Editing a nanobody against a SleB domain protein

The target is a cell wall hydrolase SleB domain-containing protein from Eubacteriales.

Target sequence: MHLLAHVVYGEARGEDYIGKVAVAAVVLNRVKSPHFPNTIKEVIYQPGAFTCVDDGQINLKPDHEAYLAAADAILGKDPTKGCLFYMNPRTATSRWMRKRISADNATVIGNHVFVP

Starting nanobody binder, numbered sequentially along the chain: QVQLQESGGGLVQPGGSLRLSCAASGSISSIIKMGWYRQAPGKQRELVAAIGIDDSTYYADSVKGRFTISRDNAKNTVYLQMNSLKPEDTAVYYCTANALLLDEPYWGQGTQVTVSS

The predicted pose of the binder on its target:
Amino acid sequence: MHLLAHVVYGEARGEDYIGKVAVAAVVLNRVKSPHFPNTIKEVIYQPGAFTCVDDGQINLKPDHEAYLAAADAILGKDPTKGCLFYMNPRTATSRWMRKRISADNATVIGNHVFVP
Amino acid sequence: QVQLQESGGGLVQPGGSLRLSCAASGSISSIIKMGWYRQAPGKQRELVAAIGIDDSTYYADSVKGRFTISRDNAKNTVYLQMNSLKPEDTAVYYCTANALLLDEPYWGQGTQVTVSS
Repeated sequence: MHLLAHVVYGEARGEDYIGKVAVAAVVLNRVKSPHFPNTIKEVIYQPGAFTCVDDGQINLKPDHEAYLAAADAILGKDPTKGCLFYMNPRTATSRWMRKRISADNATVIGNHVFVP
Repeated sequence: QVQLQESGGGLVQPGGSLRLSCAASGSISSIIKMGWYRQAPGKQRELVAAIGIDDSTYYADSVKGRFTISRDNAKNTVYLQMNSLKPEDTAVYYCTANALLLDEPYWGQGTQVTVSS
């Protein structure tokens, strides 16, 4: 719970509530996937996985909405319908991620694009 | 809590086959992913194969095309079919299961697979 809320705050504190739940859901979808580590902690600390780990924003105290969004995602709310990746298209630099956005299954929520 | 019971290990000649089984019991409704790791003497433990709740699968490059993971949901059992076994497949094989909120996955006790002439 705590670590998930910290990532939501560090990655999505400027997003609407549904966008916060979406970021939390991506973390949980990765834990469920056989291609990703088995725990929330390991998923969050994969090298390069989340900017908030690299820049230290993960250490900021989350607000109430971040905790609520994490709780909703844990209870099964997933606005992304199983997506494993997201990016902000205005700031993303990964060529691999930009190629993945061209897939028909992309979902826009707030400032992020979510893909399978 | 979840208990994992492995079976099917043993001694086999190169080129042979074995089928490992891992039965899960206890609070199994929380399990979201199961898999197999192995550890050879003097080596680090490595992920061999995994299967998610949606039946999506992962295989390590060293076993692709030779090993197949599958699940029987009615029995809460995961299988690892190991074909074309090589001496380098010799290891203790561990079943794992994880739930969404655990800090560590559940581990079985391990079953020895030995590939030797």

All structures and binding effects here are predicted by computation, not measured in a laboratory.

Trial 1. Q: Is editing asparagine 98 to lysine in CDR3 likely to make the binder stickier? A: No, it is predicted to be far less sticky. Asn98 rests against target Asn38 and hydrogen bonds to its backbone, whereas the variant has no reliable placement. Lysine may be too long for this spot. The parent sequence, meaning the best design so far, stays unchanged.

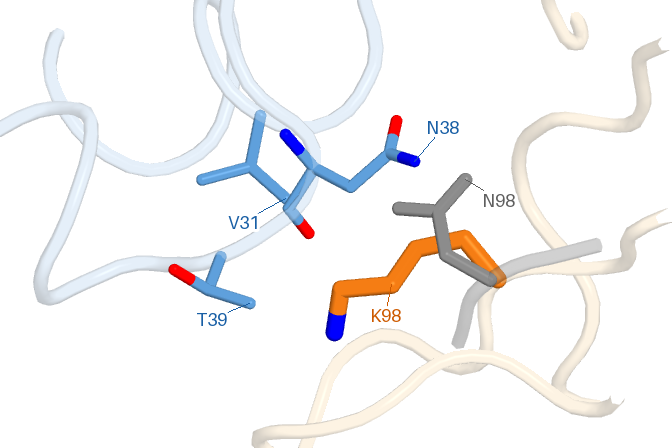
Asparagine 98 to lysine near target Val31, Asn38 and Thr39, with the old side chain gray, the new one orange and target residues blue. The close-ups each come from a single predicted structure, whose polar contacts are dashed; the text follows the consensus of the predictions, so the two can differ.

Trial 2. Q: Do the CDR3 edits asparagine 98 to threonine and alanine 99 to tyrosine weaken the interaction? A: No, the predicted interaction tightens greatly, and both enter the parent sequence. Thr98 lies against target Asn38 and hydrogen bonds to that residue, replacing the old bond to its backbone. Tyr99 grazes Asn38, where alanine had no steady contact, and binder Pro105 now meets it too. The loop may fit around Asn38 better, though neither edit can be credited alone.

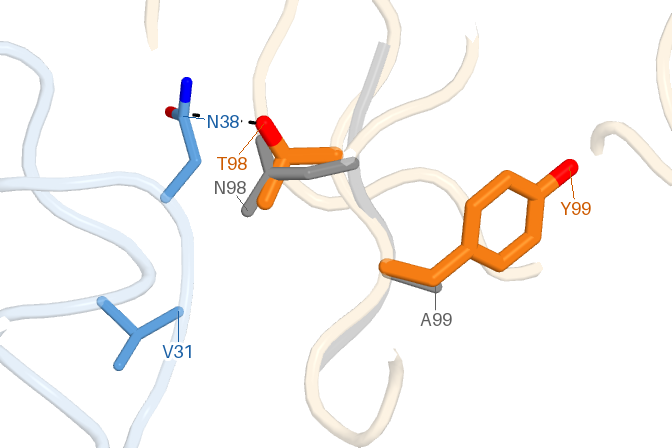
Asparagine 98 to threonine and alanine 99 to tyrosine, with target Val31 and Asn38.

Trial 3. Q: Could you say whether the binder attaches better after isoleucine 32 to tryptophan in CDR1 and tyrosine 58 to glutamate in CDR2? A: No, it is predicted to attach far less well, so both are dropped. Ile32 touches target Val31 and Lys32, and Tyr58 covers target Pro34 and His35; the variant has no dependable binding position. Crowding by tryptophan or loss of the tyrosine ring could be responsible.

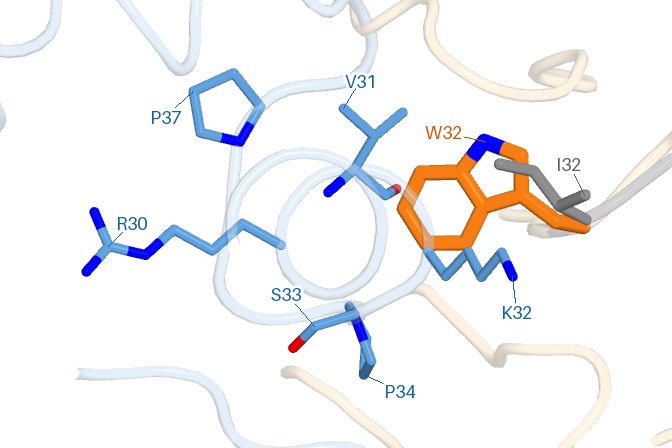
Isoleucine 32 to tryptophan, overlaid on the parent's pose beside target Val31, Lys32 and Pro34.

Trial 4. Q: Do serine 56 to methionine and threonine 57 to tyrosine, both in CDR2, tend to improve or spoil binding? A: They spoil predicted binding badly and are discarded. Met56 touches target Pro34 as serine does, and Tyr57 makes a backbone hydrogen bond to target His35, which Thr57 only brushes in this parent. These contacts do not explain the loss.

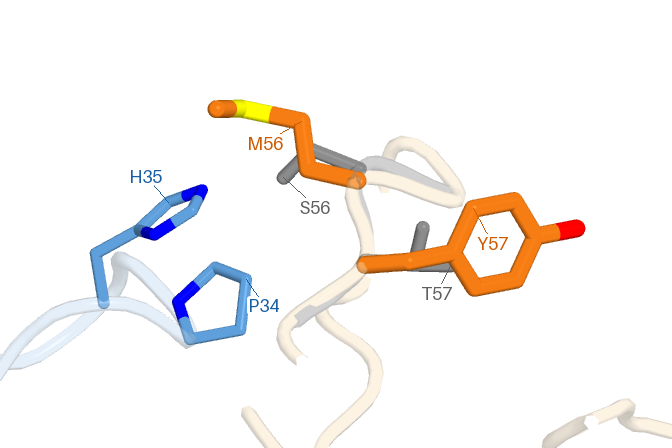
Serine 56 to methionine and threonine 57 to tyrosine, with target Pro34 and His35.

Trial 5. Q: Is alanine 50 to isoleucine in CDR2 likely to make the binder stickier? A: No, it is expected to be much less sticky, and alanine stays. Its methyl group sits against target Pro34, while the isoleucine variant cannot be placed with confidence. A larger, branched side chain probably leaves too little room for the proline ring.

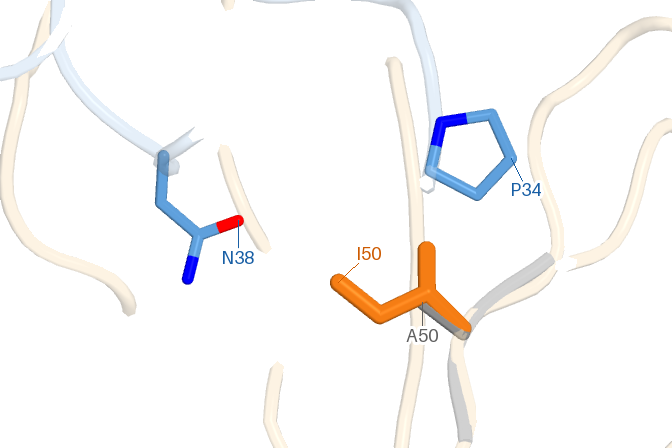
Alanine 50 to isoleucine, overlaid on the parent's pose near target Pro34 and Asn38.

Trial 6. Q: Do leucine 100 to arginine and leucine 102 to phenylalanine in CDR3 weaken the interaction? A: Yes, the modelled interaction weakens sharply, and neither is kept. Leu100 nestles against Leu28, Val31 and Lys32 on a target helix, while Leu102 skims target Thr39. With both edits, the binding position is uncertain. Arginine's charge plausibly suits that largely oily patch poorly, but phenylalanine may contribute.

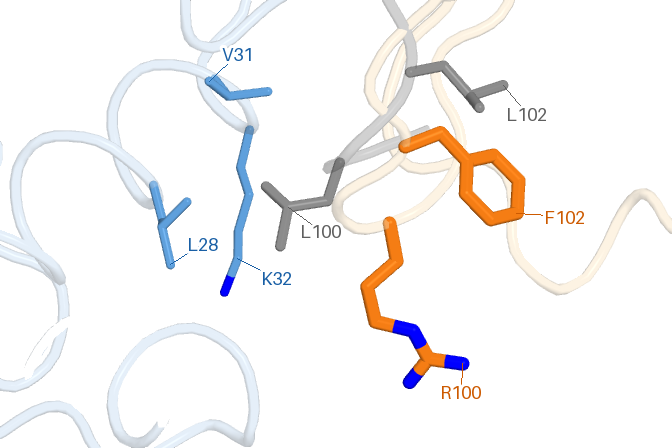
Leucine 100 to arginine and leucine 102 to phenylalanine, with target Leu28, Val31 and Lys32.

Trial 7. Q: Does the binder attach better after isoleucine 32 to valine in CDR1? A: Yes, it is predicted to attach better, and Val32 joins the parent sequence. Isoleucine touches target Val31 and Lys32, while valine keeps only the Lys32 contact. The gain is therefore not explained by added contact; perhaps the shorter nonpolar side chain sits more easily against the helix.

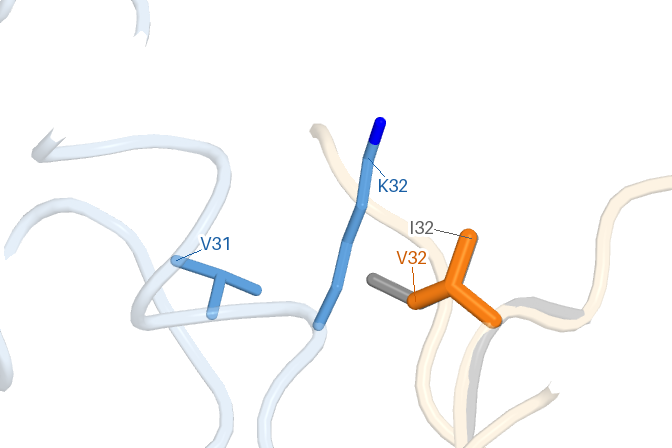
Isoleucine 32 to valine beside target Val31 and Lys32.

Trial 8. Q: Do tyrosine 58 to tryptophan in CDR2 and leucine 102 to phenylalanine in CDR3 improve or spoil binding? A: They spoil it considerably in the prediction, so the parent sequence stands. Trp58 covers target Pro34 and His35 just as tyrosine does, and Phe102, like leucine, only skims target Thr39. The unchanged contacts reveal neither the cause nor which edit matters.

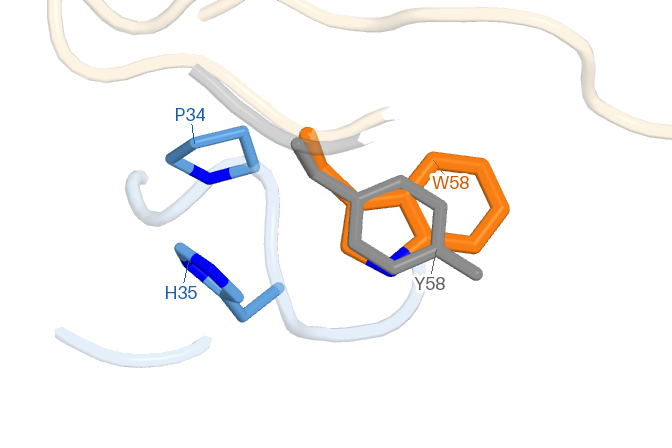
Tyrosine 58 to tryptophan beside target Pro34 and His35.

Trial 9. Q: Is isoleucine 51 to proline in CDR2 likely to make the binder stickier? A: No, it is predicted to be far less sticky, and the edit is dropped. Ile51 has only a glancing contact with target Pro34, yet the variant finds no convincing position. Proline restricts the backbone and lacks an amide hydrogen, so it may distort the strand carrying binder Ala50.

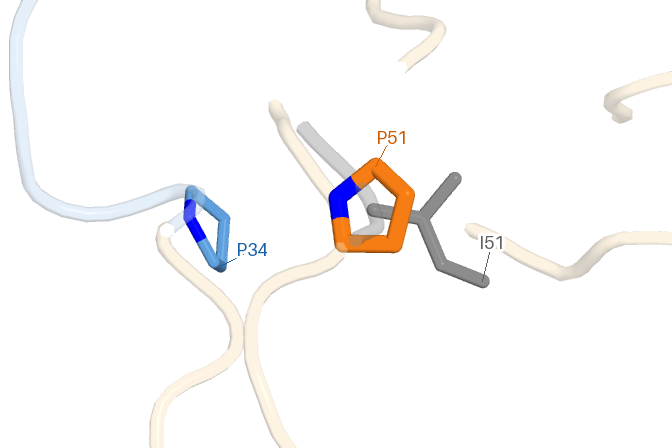
Isoleucine 51 to proline, overlaid on the parent's pose near target Pro34.

Trial 10. Q: Does threonine 98 to glycine in CDR3 weaken the interaction? A: Yes, the predicted interaction weakens greatly, and threonine stays. Glycine has no side chain to touch or hydrogen bond to target Asn38, and the variant's placement is unreliable. Together with the lysine result, this suggests that the position needs a compact polar side chain.

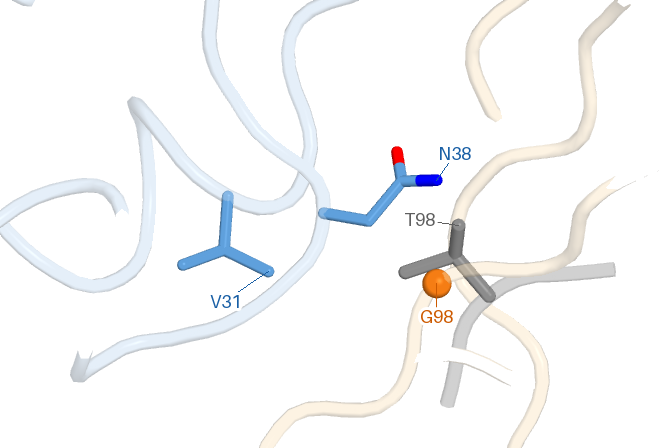
Threonine 98 to glycine near target Val31 and Asn38.

Trial 11. Q: Could you say whether the binder attaches better after tyrosine 58 to glutamine in CDR2 and aspartate 103 to arginine in CDR3? A: No, it is expected to attach much less well, and both are set aside. Tyr58 lies on target Pro34 and His35, and Asp103 grazes target Thr39; no clear binding arrangement emerges for the variant. Losing the ring or reversing the charge could each be the cause.

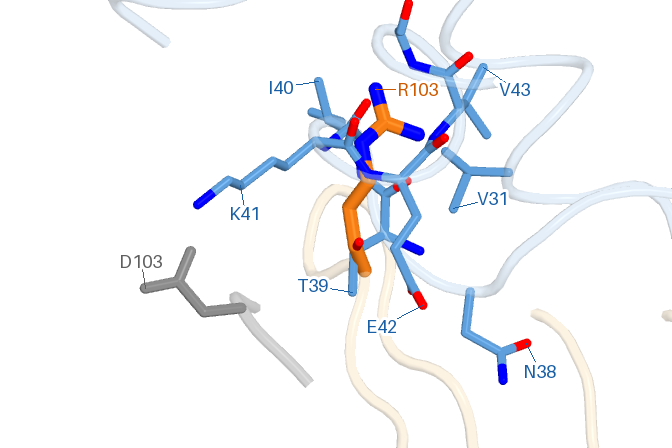
Aspartate 103 to arginine, overlaid on the parent's pose near target Thr39, Ile40 and Lys41.

Trial 12. Q: Does glycine 52 to glutamate in CDR2 tend to improve or spoil binding? A: It spoils modelled binding severely, so glycine remains. Gly52 lightly touches target Lys32 and Pro34, and the variant has no trustworthy placement. Although glutamate could in principle pair with lysine, there is probably too little space for it here.

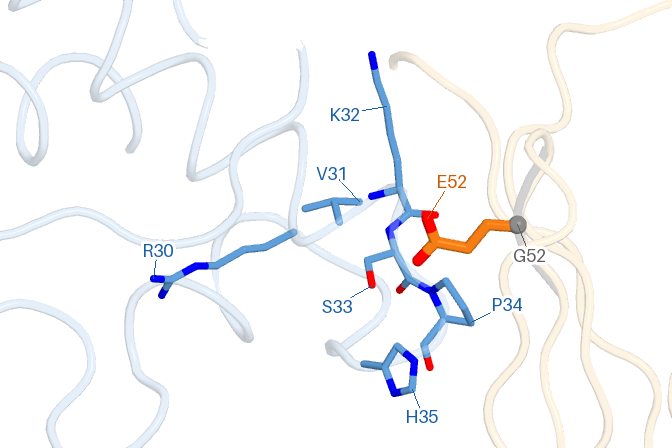
Glycine 52 to glutamate, overlaid on the parent's pose near target Lys32, Ser33 and Pro34.

Trial 13. Q: Is valine 32 to aspartate in CDR1 likely to make the binder stickier? A: No, it is predicted to be much less sticky, and valine is retained. Val32 leans on target Lys32, but the aspartate variant cannot be positioned reliably. The contact may depend on lysine's hydrocarbon stem more than its charged tip, which would favor a nonpolar partner.

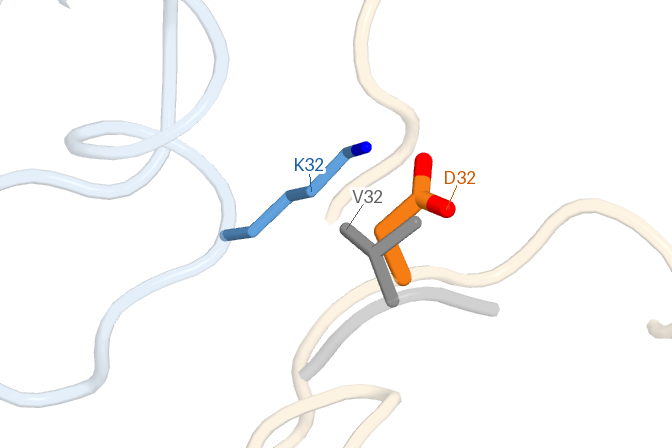
Valine 32 to aspartate beside target Lys32.

Trial 14. Q: Do isoleucine 53 to asparagine in CDR2 and glutamate 104 to serine in CDR3 weaken the interaction? A: No, the predicted interaction tightens, and both pass into the parent sequence. Position 53 has no steady target contact before or after, and Ser104 brushes target Thr39 as glutamate does. One edit removes a hydrophobic side chain and the other a negative charge, but the contacts do not account for the gain.

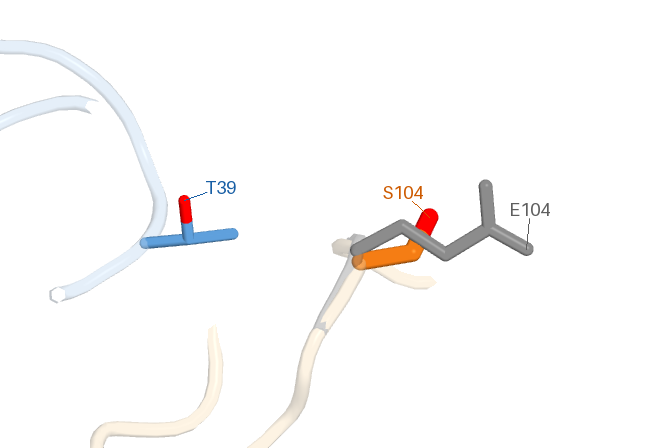
Glutamate 104 to serine near target Thr39.

Trial 15. Q: Does the binder attach better after serine 104 to aspartate and proline 105 to alanine in CDR3? A: No, it is predicted to attach less well, and neither carries forward. Asp104 still grazes target Thr39, Ala105 takes over proline's contact with target Asn38, and binder Lys33 gains one with target Pro34. The contacts offer no explanation, though the restored charge or a looser loop might matter.

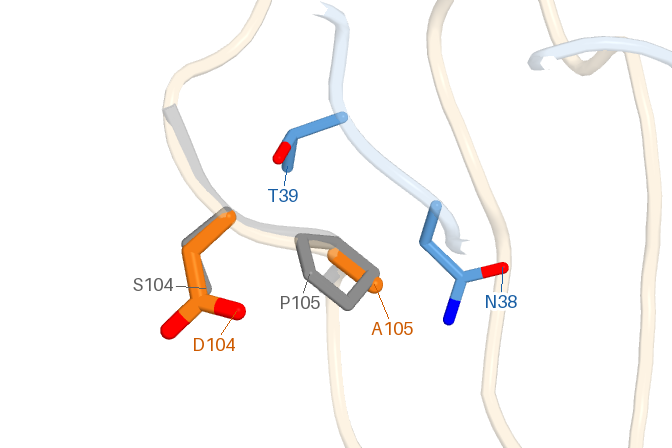
Serine 104 to aspartate and proline 105 to alanine, with target Asn38 and Thr39.

Trial 16. Q: Does proline 105 to leucine in CDR3 tend to improve or spoil binding? A: It spoils predicted binding badly, so proline stays. Leucine keeps the contact with target Asn38, binder Lys33 reaches target Pro34, and binder Asp103 gains a hydrogen bond to the backbone of target Ile40. Since these additions cannot explain a loss, proline's value may lie in holding the loop's shape.

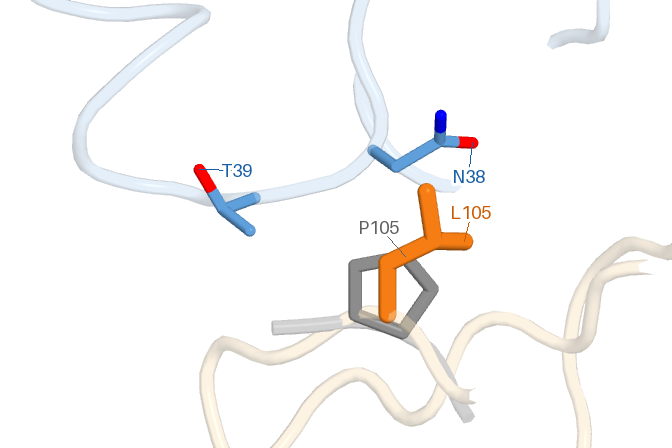
Proline 105 to leucine near target Asn38 and Thr39.

Trial 17. Q: Are asparagine 53 to isoleucine in CDR2 and threonine 98 to glycine in CDR3 likely to make the binder stickier? A: No, it is expected to be far less sticky, and both are dropped. Asn53 has no steady target contact, whereas Thr98 hydrogen bonds to target Asn38, and the variant's position is uncertain. Glycine alone has a similar effect in trial 10, making it the likelier cause.

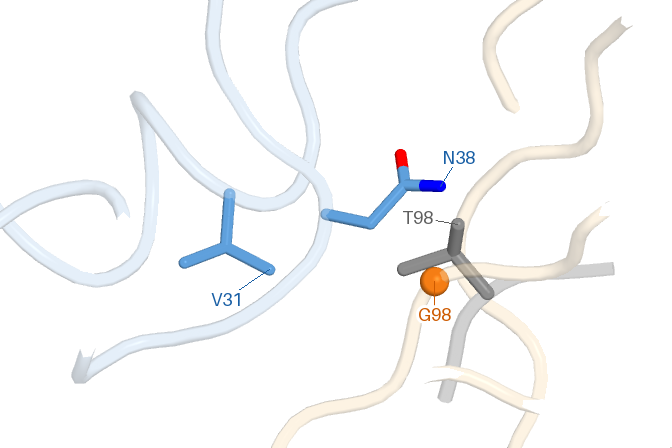
Threonine 98 to glycine, shown with target Val31 and Asn38.

Trial 18. Q: Does lysine 33 to methionine in CDR1 weaken the interaction? A: Yes, the computed interaction weakens greatly, and lysine is kept. Binder Lys33 hydrogen bonds to the target backbone at Val31, Ser33, Phe36 and Pro37 and also to Asn38, while resting against Ser33 and Asn38. The variant has no credible placement. Methionine is similar in length but lacks the amino group that probably anchors this network.

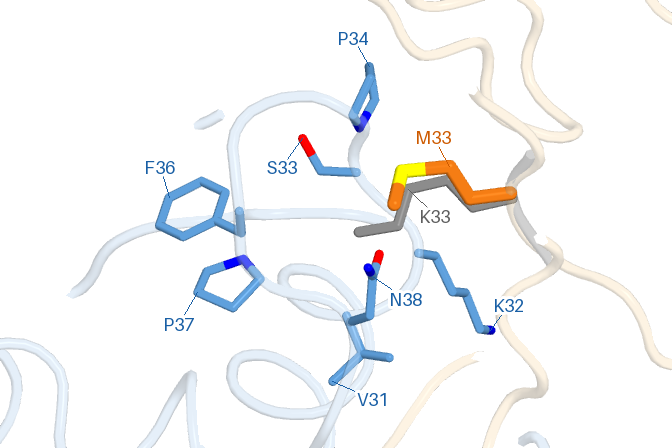
Lysine 33 to methionine, overlaid on the parent's pose among target Val31, Ser33, Phe36, Pro37 and Asn38.

The best design comes from trial 14 and has a confidently modelled interface, with predicted binding far better than at the start. It carries isoleucine 32 to valine, isoleucine 53 to asparagine, asparagine 98 to threonine, alanine 99 to tyrosine and glutamate 104 to serine.

Final sequence: QVQLQESGGGLVQPGGSLRLSCAASGSISSIVKMGWYRQAPGKQRELVAAIGNDDSTYYADSVKGRFTISRDNAKNTVYLQMNSLKPEDTAVYYCTATYLLLDSPYWGQGTQVTVSS

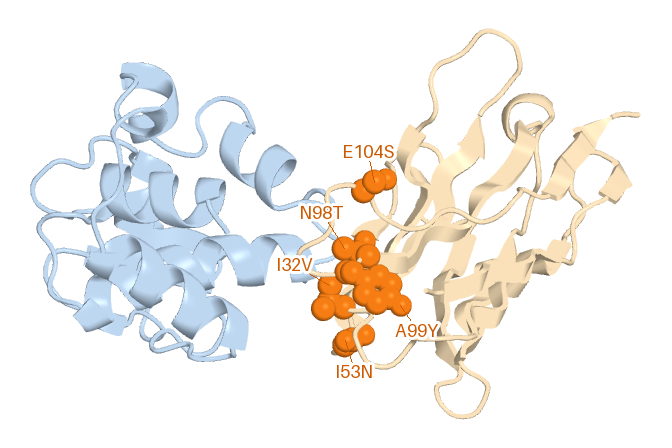
The final complex, with the target pale blue, the binder pale orange and side chains that differ from the start as orange spheres.

The predictions favor a binder that grips the target loop from Ser33 to Thr39. Binder Lys33 supplies hydrogen bonds to the backbone there, while target Asn38 is met by the compact, polar Thr98, the rigid Pro105 and a hydrogen bond from framework Tyr37, which is never edited. Around target Pro34 and His35, they favor small residues at binder positions 50 and 52, with Ser56, Thr57 and Tyr58 retained, although those three are only tested in paired edits. The target helices take nonpolar partners: binder Val32 against Lys32, Leu100 against Leu28, Val31 and Lys32, and the unedited Leu101 against Ile74.

In the binder, the predictions argue against losing the amino group at 33, adding bulk at 50 or 52, placing proline at 51 or aspartate at 32, using glycine or lysine at 98, and replacing Pro105, even when the edit brings extra contacts.